# A nanobody against the tail of a family 25 carbohydrate-binding module

The surface we are looking at is all loop: the target's C-terminal tail, which ends in a tryptophan, and a neighboring stretch near its N terminus. It belongs to a carbohydrate binding module family 25 domain-containing protein from unclassified Eubacteriales.

Here is the target: MNKKQDTIILSPNTPVVGDKLKINYKGCLANTSDNSIYVHLGYTDNTTNWSDVSNLQMYRNSNNDFEAIIPVKDKQCLNFTFYDANGNWDNNYGNNYSFNVKVRPDW

And here is the starting nanobody: EVQLVESGGGLVQTGGSLRLSCTASGSISNFKKIGWYRQVPGTQYELVAGIKSDGSTVYEDSVKGRFTISRDNAKNTLYLQMNSLKPEDTGMYYCAGLPIGVPYWSWGQGTQVTVSS

Modelled complex:
Amino acid sequence: MNKKQDTIILSPNTPVVGDKLKINYKGCLANTSDNSIYVHLGYTDNTTNWSDVSNLQMYRNSNNDFEAIIPVKDKQCLNFTFYDANGNWDNNYGNNYSFNVKVRPDW
Amino acid sequence: EVQLVESGGGLVQTGGSLRLSCTASGSISNFKKIGWYRQVPGTQYELVAGIKSDGSTVYEDSVKGRFTISRDNAKNTLYLQMNSLKPEDTGMYYCAGLPIGVPYWSWGQGTQVTVSS
Repeated sequence: MNKKQDTIILSPNTPVVGDKLKINYKGCLANTSDNSIYVHLGYTDNTTNWSDVSNLQMYRNSNNDFEAIIPVKDKQCLNFTFYDANGNWDNNYGNNYSFNVKVRPDW
Repeated sequence: EVQLVESGGGLVQTGGSLRLSCTASGSISNFKKIGWYRQVPGTQYELVAGIKSDGSTVYEDSVKGRFTISRDNAKNTLYLQMNSLKPEDTGMYYCAGLPIGVPYWSWGQGTQVTVSS
């Protein structure tokens, strides 16, 4: 079972350079009464250090998931973690939520 | 949203053959363009072969004469027949397609091809 699909849904299903990407989150923090969920995102290319770090507030949608829309940068690997206003984090048991970034085909 | 699932990768010796398959959750005939990309991690994705809705094909120069792309609409599957494999063909092979009427490419998760000397 792919835990990324049980916690996070991407639309489209993979990040592509230059496209917008919708992230839906329904992980462990989504059940809080606070309703203040944030995504902490960044990129790793040839190192473990995150670059282009952003923090975005997510909004509950009509399906009762939290969502955010981001532009995908020209990098190799996009990483997410999530946190709430109380300082709780969902970092996928320390592994983060990571996705290889694809190119936009041109042929 | 259409899902693409690759299979058929594996370990093979130089000179060997593999056939990759890509199965679509929708109809394979609904793609304007569909094809195969490969990547060694840390490098750029390389187009290997593609097929358009009109049946025309494209091939990367280094695979011409060795690889053949084809599709079987009845089985809803895209194929890549890879013959005379070389160590430089090693990489993760992805199926990617652009459905008719959709502005975004769909990508599969990839299948590993490793060619040993």

Every structure and every change in binding here is computed, not measured. Numbering runs sequentially along each chain, without an antibody scheme. Both chains have a W107, so I always label target residues as the target's; all others are the binder's.

At the start, K33, Y37, L47, K52, V58 and W105 gather around target W107. The framework, including the binder's own W107, covers the preceding part of the tail. Each variant is built on the best design so far, which I call the parent sequence.

## 1. K33F/Y104F

K33, in CDR1, lies against target W107 and hydrogen-bonds to its backbone, while Y104, in CDR3, touches target D19. With both turned to phenylalanine, computed binding goes down. The variant has no reliable placement, so lost polar groups are only a possible cause.

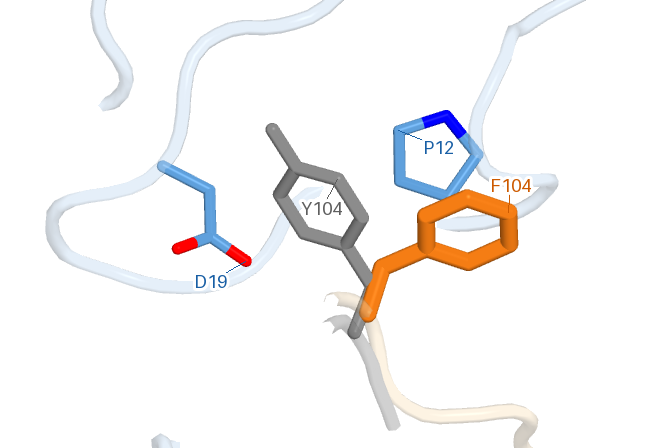
Y104F overlaid on the parent's pose, with the old side chain gray, the new one orange, and target P12 and D19 blue. Throughout, dashed lines are the polar contacts of just the one model drawn; the text goes by what most predictions agree on, which may be fewer bonds.

## 2. G50V

G50, in CDR2, only grazes target W107. Valine here is disfavored by the calculation. Its branched side chain may crowd that tryptophan, though the predicted arrangement is too uncertain to show it.

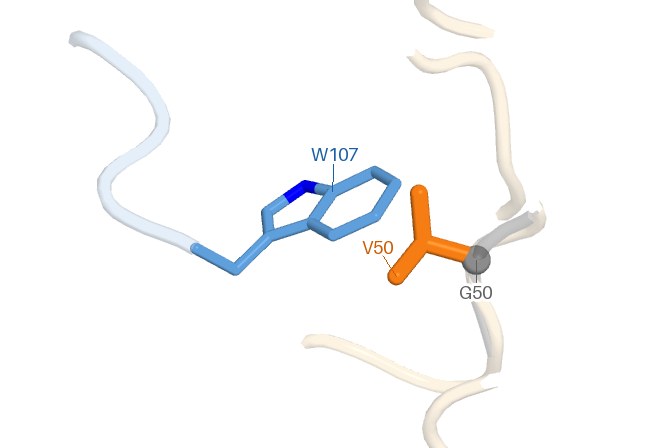
G50V beside target W107, overlaid on the parent's pose.

## 3. K33R/W105Y

K33 holds the backbone of target W107, and W105, in CDR3, rests on target P105 and W107. The variant underperforms in silico. Both swaps are chemically conservative, but without a dependable complex I cannot say which matters.

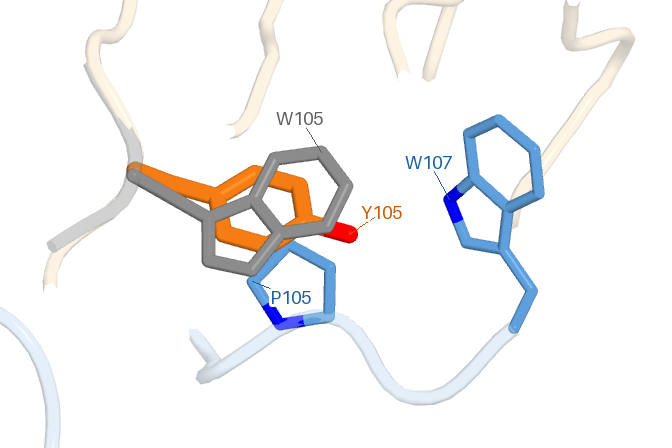
W105Y near target P105 and W107, superimposed on the parent's pose.

## 4. G50A/Y104K

Now G50, at the edge of target W107, gains a methyl group, and Y104, against target D19, becomes lysine. Predicted affinity decreases. Lysine could in principle pair with that aspartate, but no trustworthy structure emerges to support this.

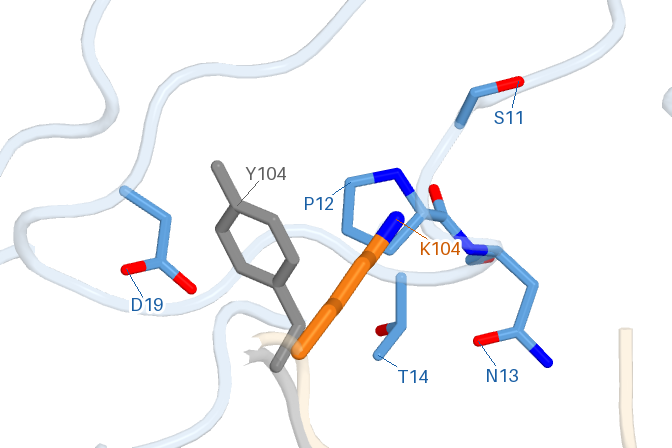
Y104K placed on the parent's pose, with target S11, P12, N13, T14 and D19.

## 5. V58F/Y104H

V58, in CDR2, contacts target W107 and becomes aromatic, while histidine replaces the tyrosine beside target D19. This pair comes out behind in the prediction. Its binding mode is unresolved, leaving the cause open, and the starting design remains the parent sequence.

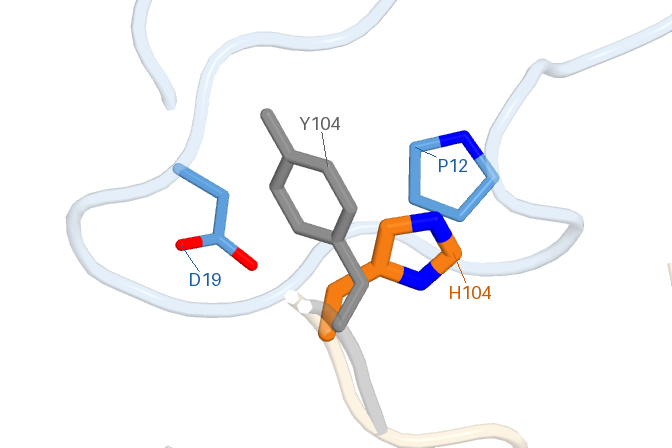
Y104H near target P12 and D19, overlaid on the parent's pose.

## 6. I51V/W105I

I51, in CDR2, hardly reaches target W107, whereas W105 lies on both target P105 and W107. With both side chains made smaller, computed binding goes up sharply, and this becomes the parent sequence.

The binder shifts. I105 sits against target V16, R104 and P105, no longer touching the terminal tryptophan. Binder W107 leaves target P105 and hydrogen-bonds to the backbone of target V103, and E1 adds a hydrogen bond to target N13. Since V51 stays peripheral, I suspect the compact isoleucine lets the binder settle better, but the two mutations are not tested separately.

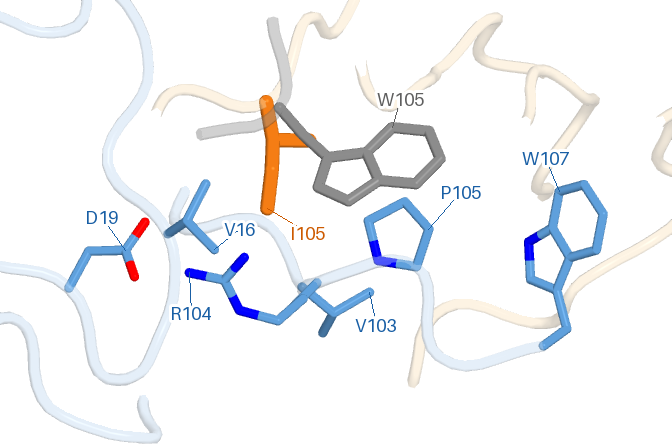
W105I among target V16, D19, V103, R104, P105 and W107.

## 7. K33L/I105M

K33 still bonds to the backbone of target W107, and I105 now meets target V16, R104 and P105. Leucine and methionine in their places are strongly disfavored by the calculation. No convincing complex forms. Losing the amine could contribute, as could a longer, more flexible chain at 105.

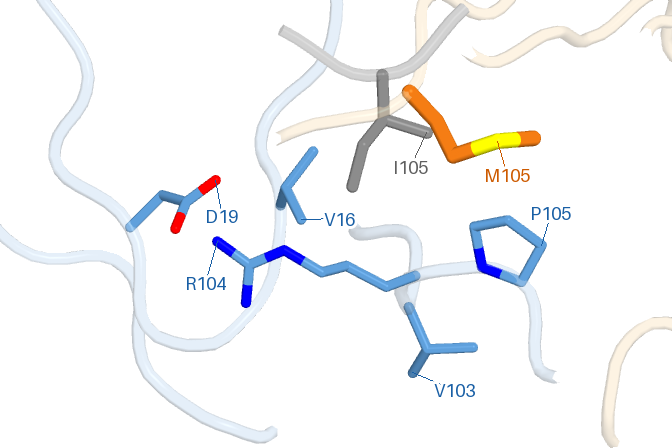
I105M with target V16, D19, V103, R104 and P105.

## 8. G50P/I105V

Proline replaces the glycine that skims target W107, and I105, against target V16, R104 and P105, loses a carbon. Predicted affinity is essentially unchanged, so the parent sequence stays.

V105 keeps the same partners, and P50 now presses on target W107. K33 gains a salt bridge to target D106, and Y45 a hydrogen bond to target K102. Meanwhile K52 and V58 lose touch with target W107, and Y37 trades its hydrogen bond to that residue for packing. The gains and losses may simply cancel. Notice that glycine is not indispensable at 50.

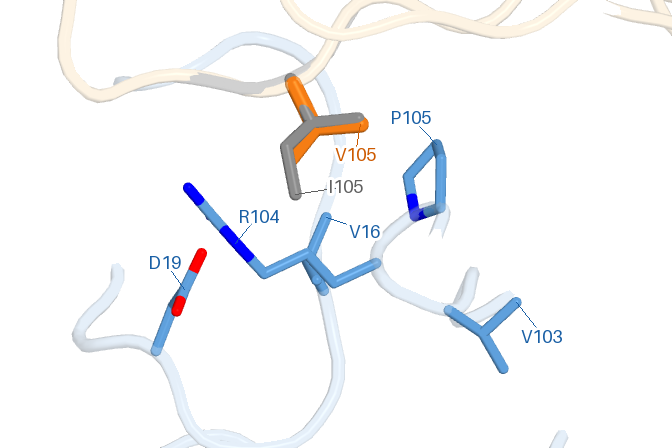
I105V with target V16, D19, V103, R104 and P105.

## 9. K33R/G50A

Both positions face target W107, K33 with a hydrogen bond and G50 with only a glancing contact. The variant falls far behind in the prediction and cannot be placed with confidence. Enlarging two neighbors of the same tryptophan may disturb its fit.

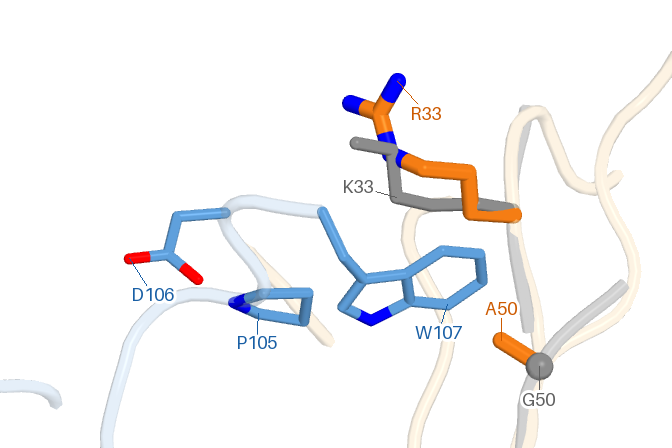
K33R/G50A superimposed on the parent's pose, with target P105, D106 and W107.

## 10. I34V/Y104H

I34, in CDR1, makes only marginal contact with target W107, and Y104 now just brushes target P12. Computed binding goes down steeply, with no settled pose. Such faint contacts do not explain the loss; perhaps these residues support the binder's own shape.

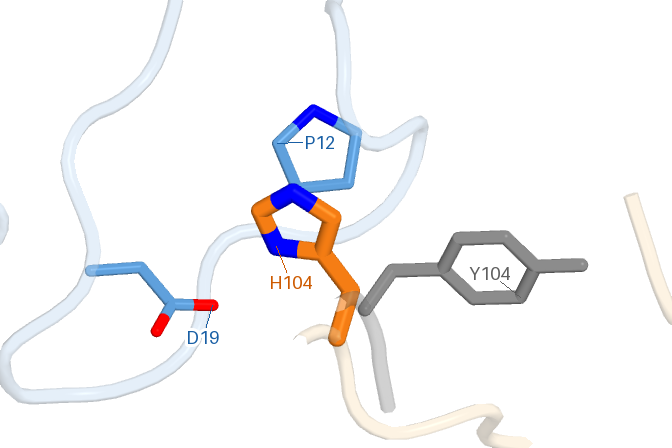
Y104H beside target P12 and D19.

## 11. L98F/Y104L

Within CDR3, L98, which leans on target P105, gains a ring, and Y104, at the fringe of target P12, loses one. This variant underperforms badly in silico. The modelled complex is unreliable, so a reshaped CDR3 is only my guess.

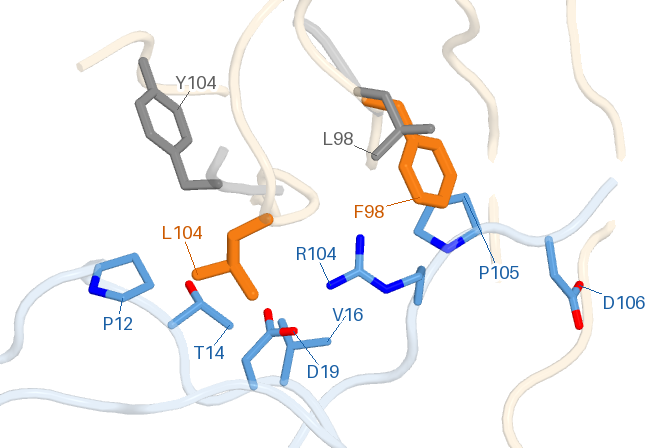
L98F/Y104L overlaid on the parent's pose, with target residues including P12, D19, R104 and P105.

## 12. I105L

This mutation just moves a methyl branch on the side chain that meets target V16, R104 and P105. Predicted affinity decreases greatly, and the binder's position becomes uncertain. Leucine matches isoleucine in size and is similarly hydrophobic, so shape is the likely issue. Isoleucine and valine both branch at the beta carbon, next to the backbone, which may suit this spot.

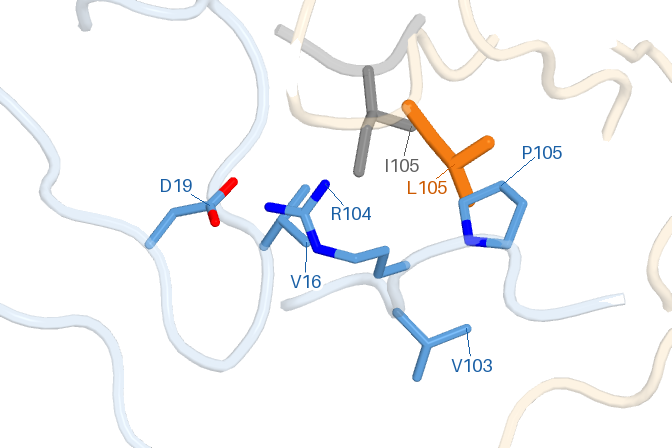
I105L placed on the parent's pose, with target V16, D19, V103, R104 and P105.

## 13. K33M

K33 offers target W107 both a hydrocarbon stem and a hydrogen bond, and methionine is a similarly slender chain without the amine. The calculation strongly disfavors it.

M33 still lies against target W107, but the backbone hydrogen bond is gone, and E1 loses some of its hold on target N13. I infer that lysine's charged tip matters, plausibly because the target's chain ends here in a negatively charged carboxylate.

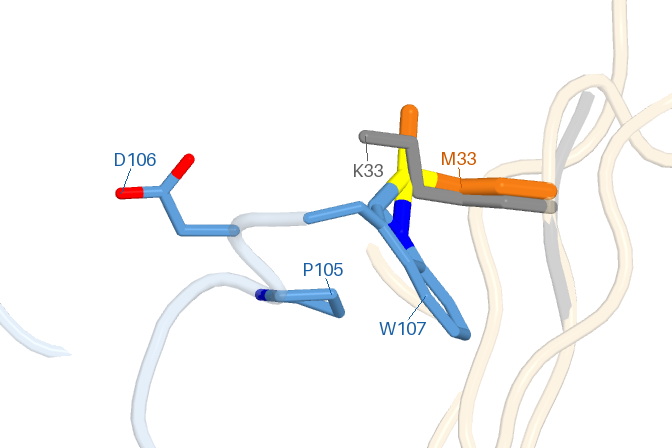
K33M beside target P105, D106 and W107.

## 14. I34Y/I105P

I34, scarcely touching target W107, becomes tyrosine, and proline takes the place of I105 against target V16, R104 and P105. Computed binding goes down.

The proline keeps those partners, and the backbone of P103 gains a hydrogen bond to target R104. Y37 now packs against target W107 and moves its hydrogen bond to the backbone of target D106, while binder W107 loses target T14. These rearrangements may cost more than they return, and either mutation could be responsible.

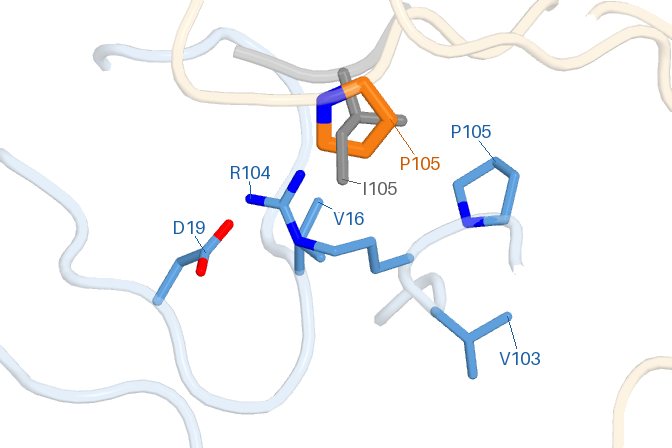
Binder mutation I105P with target V16, D19, V103, R104 and P105.

## 15. K52R/P103N

K52, in CDR2, flanks target W107, while P103, in CDR3, has no consistent partner on the target. The pair comes out ahead in the prediction, and both mutations enter the parent sequence.

R52 stays against target W107, the backbone of N103 hydrogen-bonds to target R104, and K33 now also touches target P105. Y94 loses target K102. Arginine's broad, flat tip may suit the tryptophan, or removing proline may relax CDR3; this variant cannot tell us which.

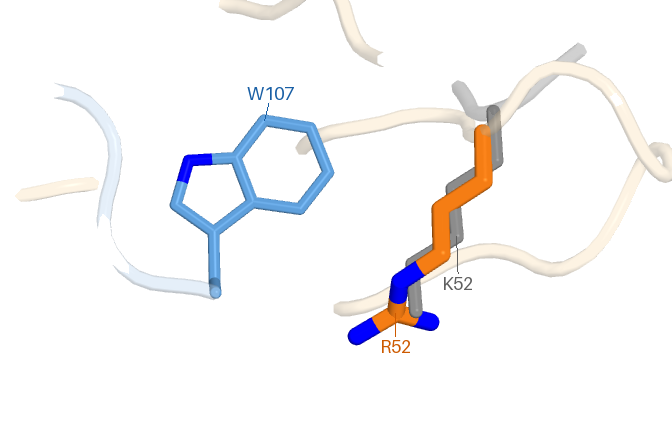
K52R beside target W107.

## 16. G35K/R52T

G35, in CDR1, is barely within reach of target W107, and R52 lies directly against it. With lysine and threonine here, predicted affinity decreases sharply. There is no dependable pose to inspect, but lysine may intrude on the tryptophan's space, and threonine may be too short to cover it.

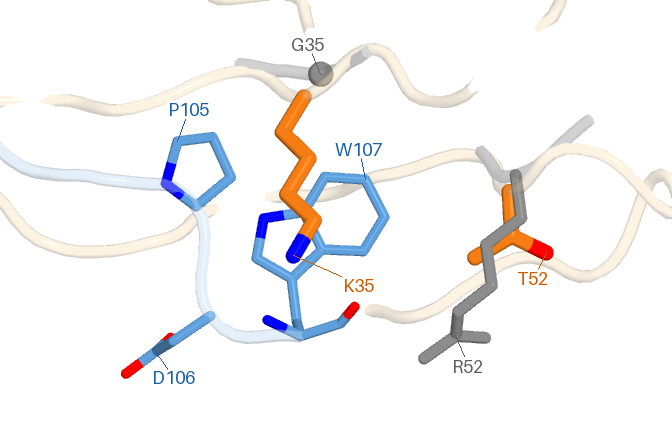
G35K/R52T overlaid on the parent's pose, with target P105, D106 and W107.

## 17. R52L/I105H

Leucine replaces the arginine alongside target W107, and histidine replaces the isoleucine on target V16, R104 and P105. The variant underperforms by a wide margin in silico, and its geometry is unresolved. Either the lost charge at 52 or a polar ring at 105 could account for that.

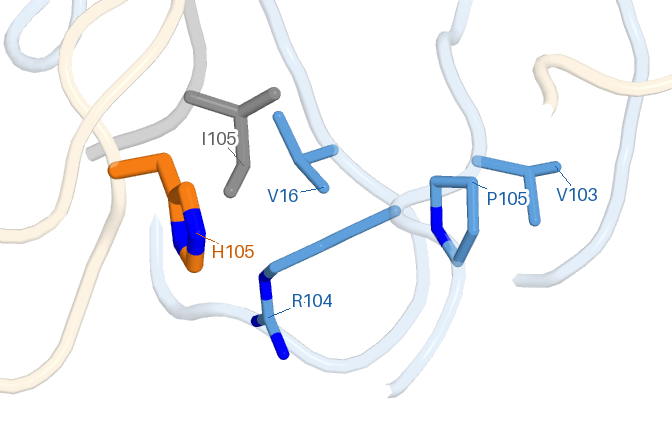
I105H among target V16, V103, R104 and P105.

## 18. L98A

In the current parent sequence, L98 only grazes target R104. When it is trimmed to alanine, predicted affinity increases, and the mutation is carried forward.

A98 makes no lasting contact with the target, but R52 gains a hydrogen bond to the backbone of target W107. The benefit therefore looks indirect: less bulk may let the tail settle toward CDR2.

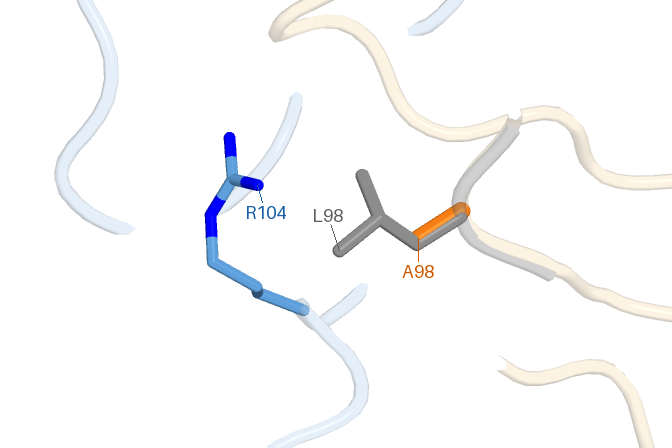
L98A near target R104.

## 19. R52A

R52 now both flanks target W107 and bonds to its backbone. Cutting it back to alanine is disfavored by the calculation.

A52 hardly reaches the tryptophan. The hydrogen bonds from Y45 to target K102 and from N103 to target R104 also disappear, as does the contact between Y37 and target V103, although Y94 regains target K102. This suggests that arginine helps to position the whole tail.

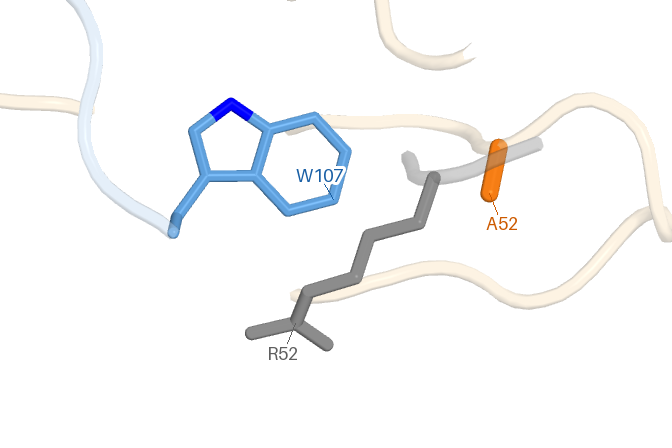
R52A beside target W107.

## What this target wants from a binder

The best design is variant 18, which carries I51V/K52R/L98A/P103N/W105I and comes out far ahead of the start in the prediction, with a confidently modelled interface.

Its sequence is: EVQLVESGGGLVQTGGSLRLSCTASGSISNFKKIGWYRQVPGTQYELVAGVRSDGSTVYEDSVKGRFTISRDNAKNTLYLQMNSLKPEDTGMYYCAGAPIGVNYISWGQGTQVTVSS

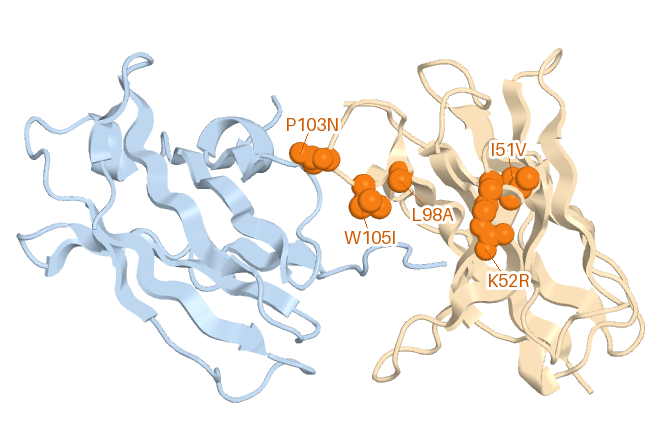
The final complex, with the target pale blue, the binder pale orange, and side chains that differ from the start as orange spheres.

The predictions favor enclosing target W107 with side chains that combine packing and polarity. L47 and V58 supply hydrophobic surface, Y37 supplies a hydrogen bond, and K33 and R52 bring long, positively charged chains. In the final model, the bond to that tryptophan's backbone comes from R52, while K33 lies against target P105 and W107.

Against target V16, R104 and P105, they favor a compact, beta-branched side chain at 105: isoleucine, or perhaps valine. Nearby, alanine is preferred to leucine at 98.

The rest of the modelled interface relies heavily on unmutated framework. Binder W107 and Y45 hold the stretch around target K102 and V103, E1 meets target P12 and N13, and the backbones of G42 and T43 bond to target Q76. From CDR3, the backbone of N103 bonds to target R104.

The predictions argue against removing the charged side chains at 33 or 52, against leucine at 105, and against valine at 50. Every variant that replaces Y104 also falls behind, though always with a second mutation, so keeping that tyrosine is the cautious choice.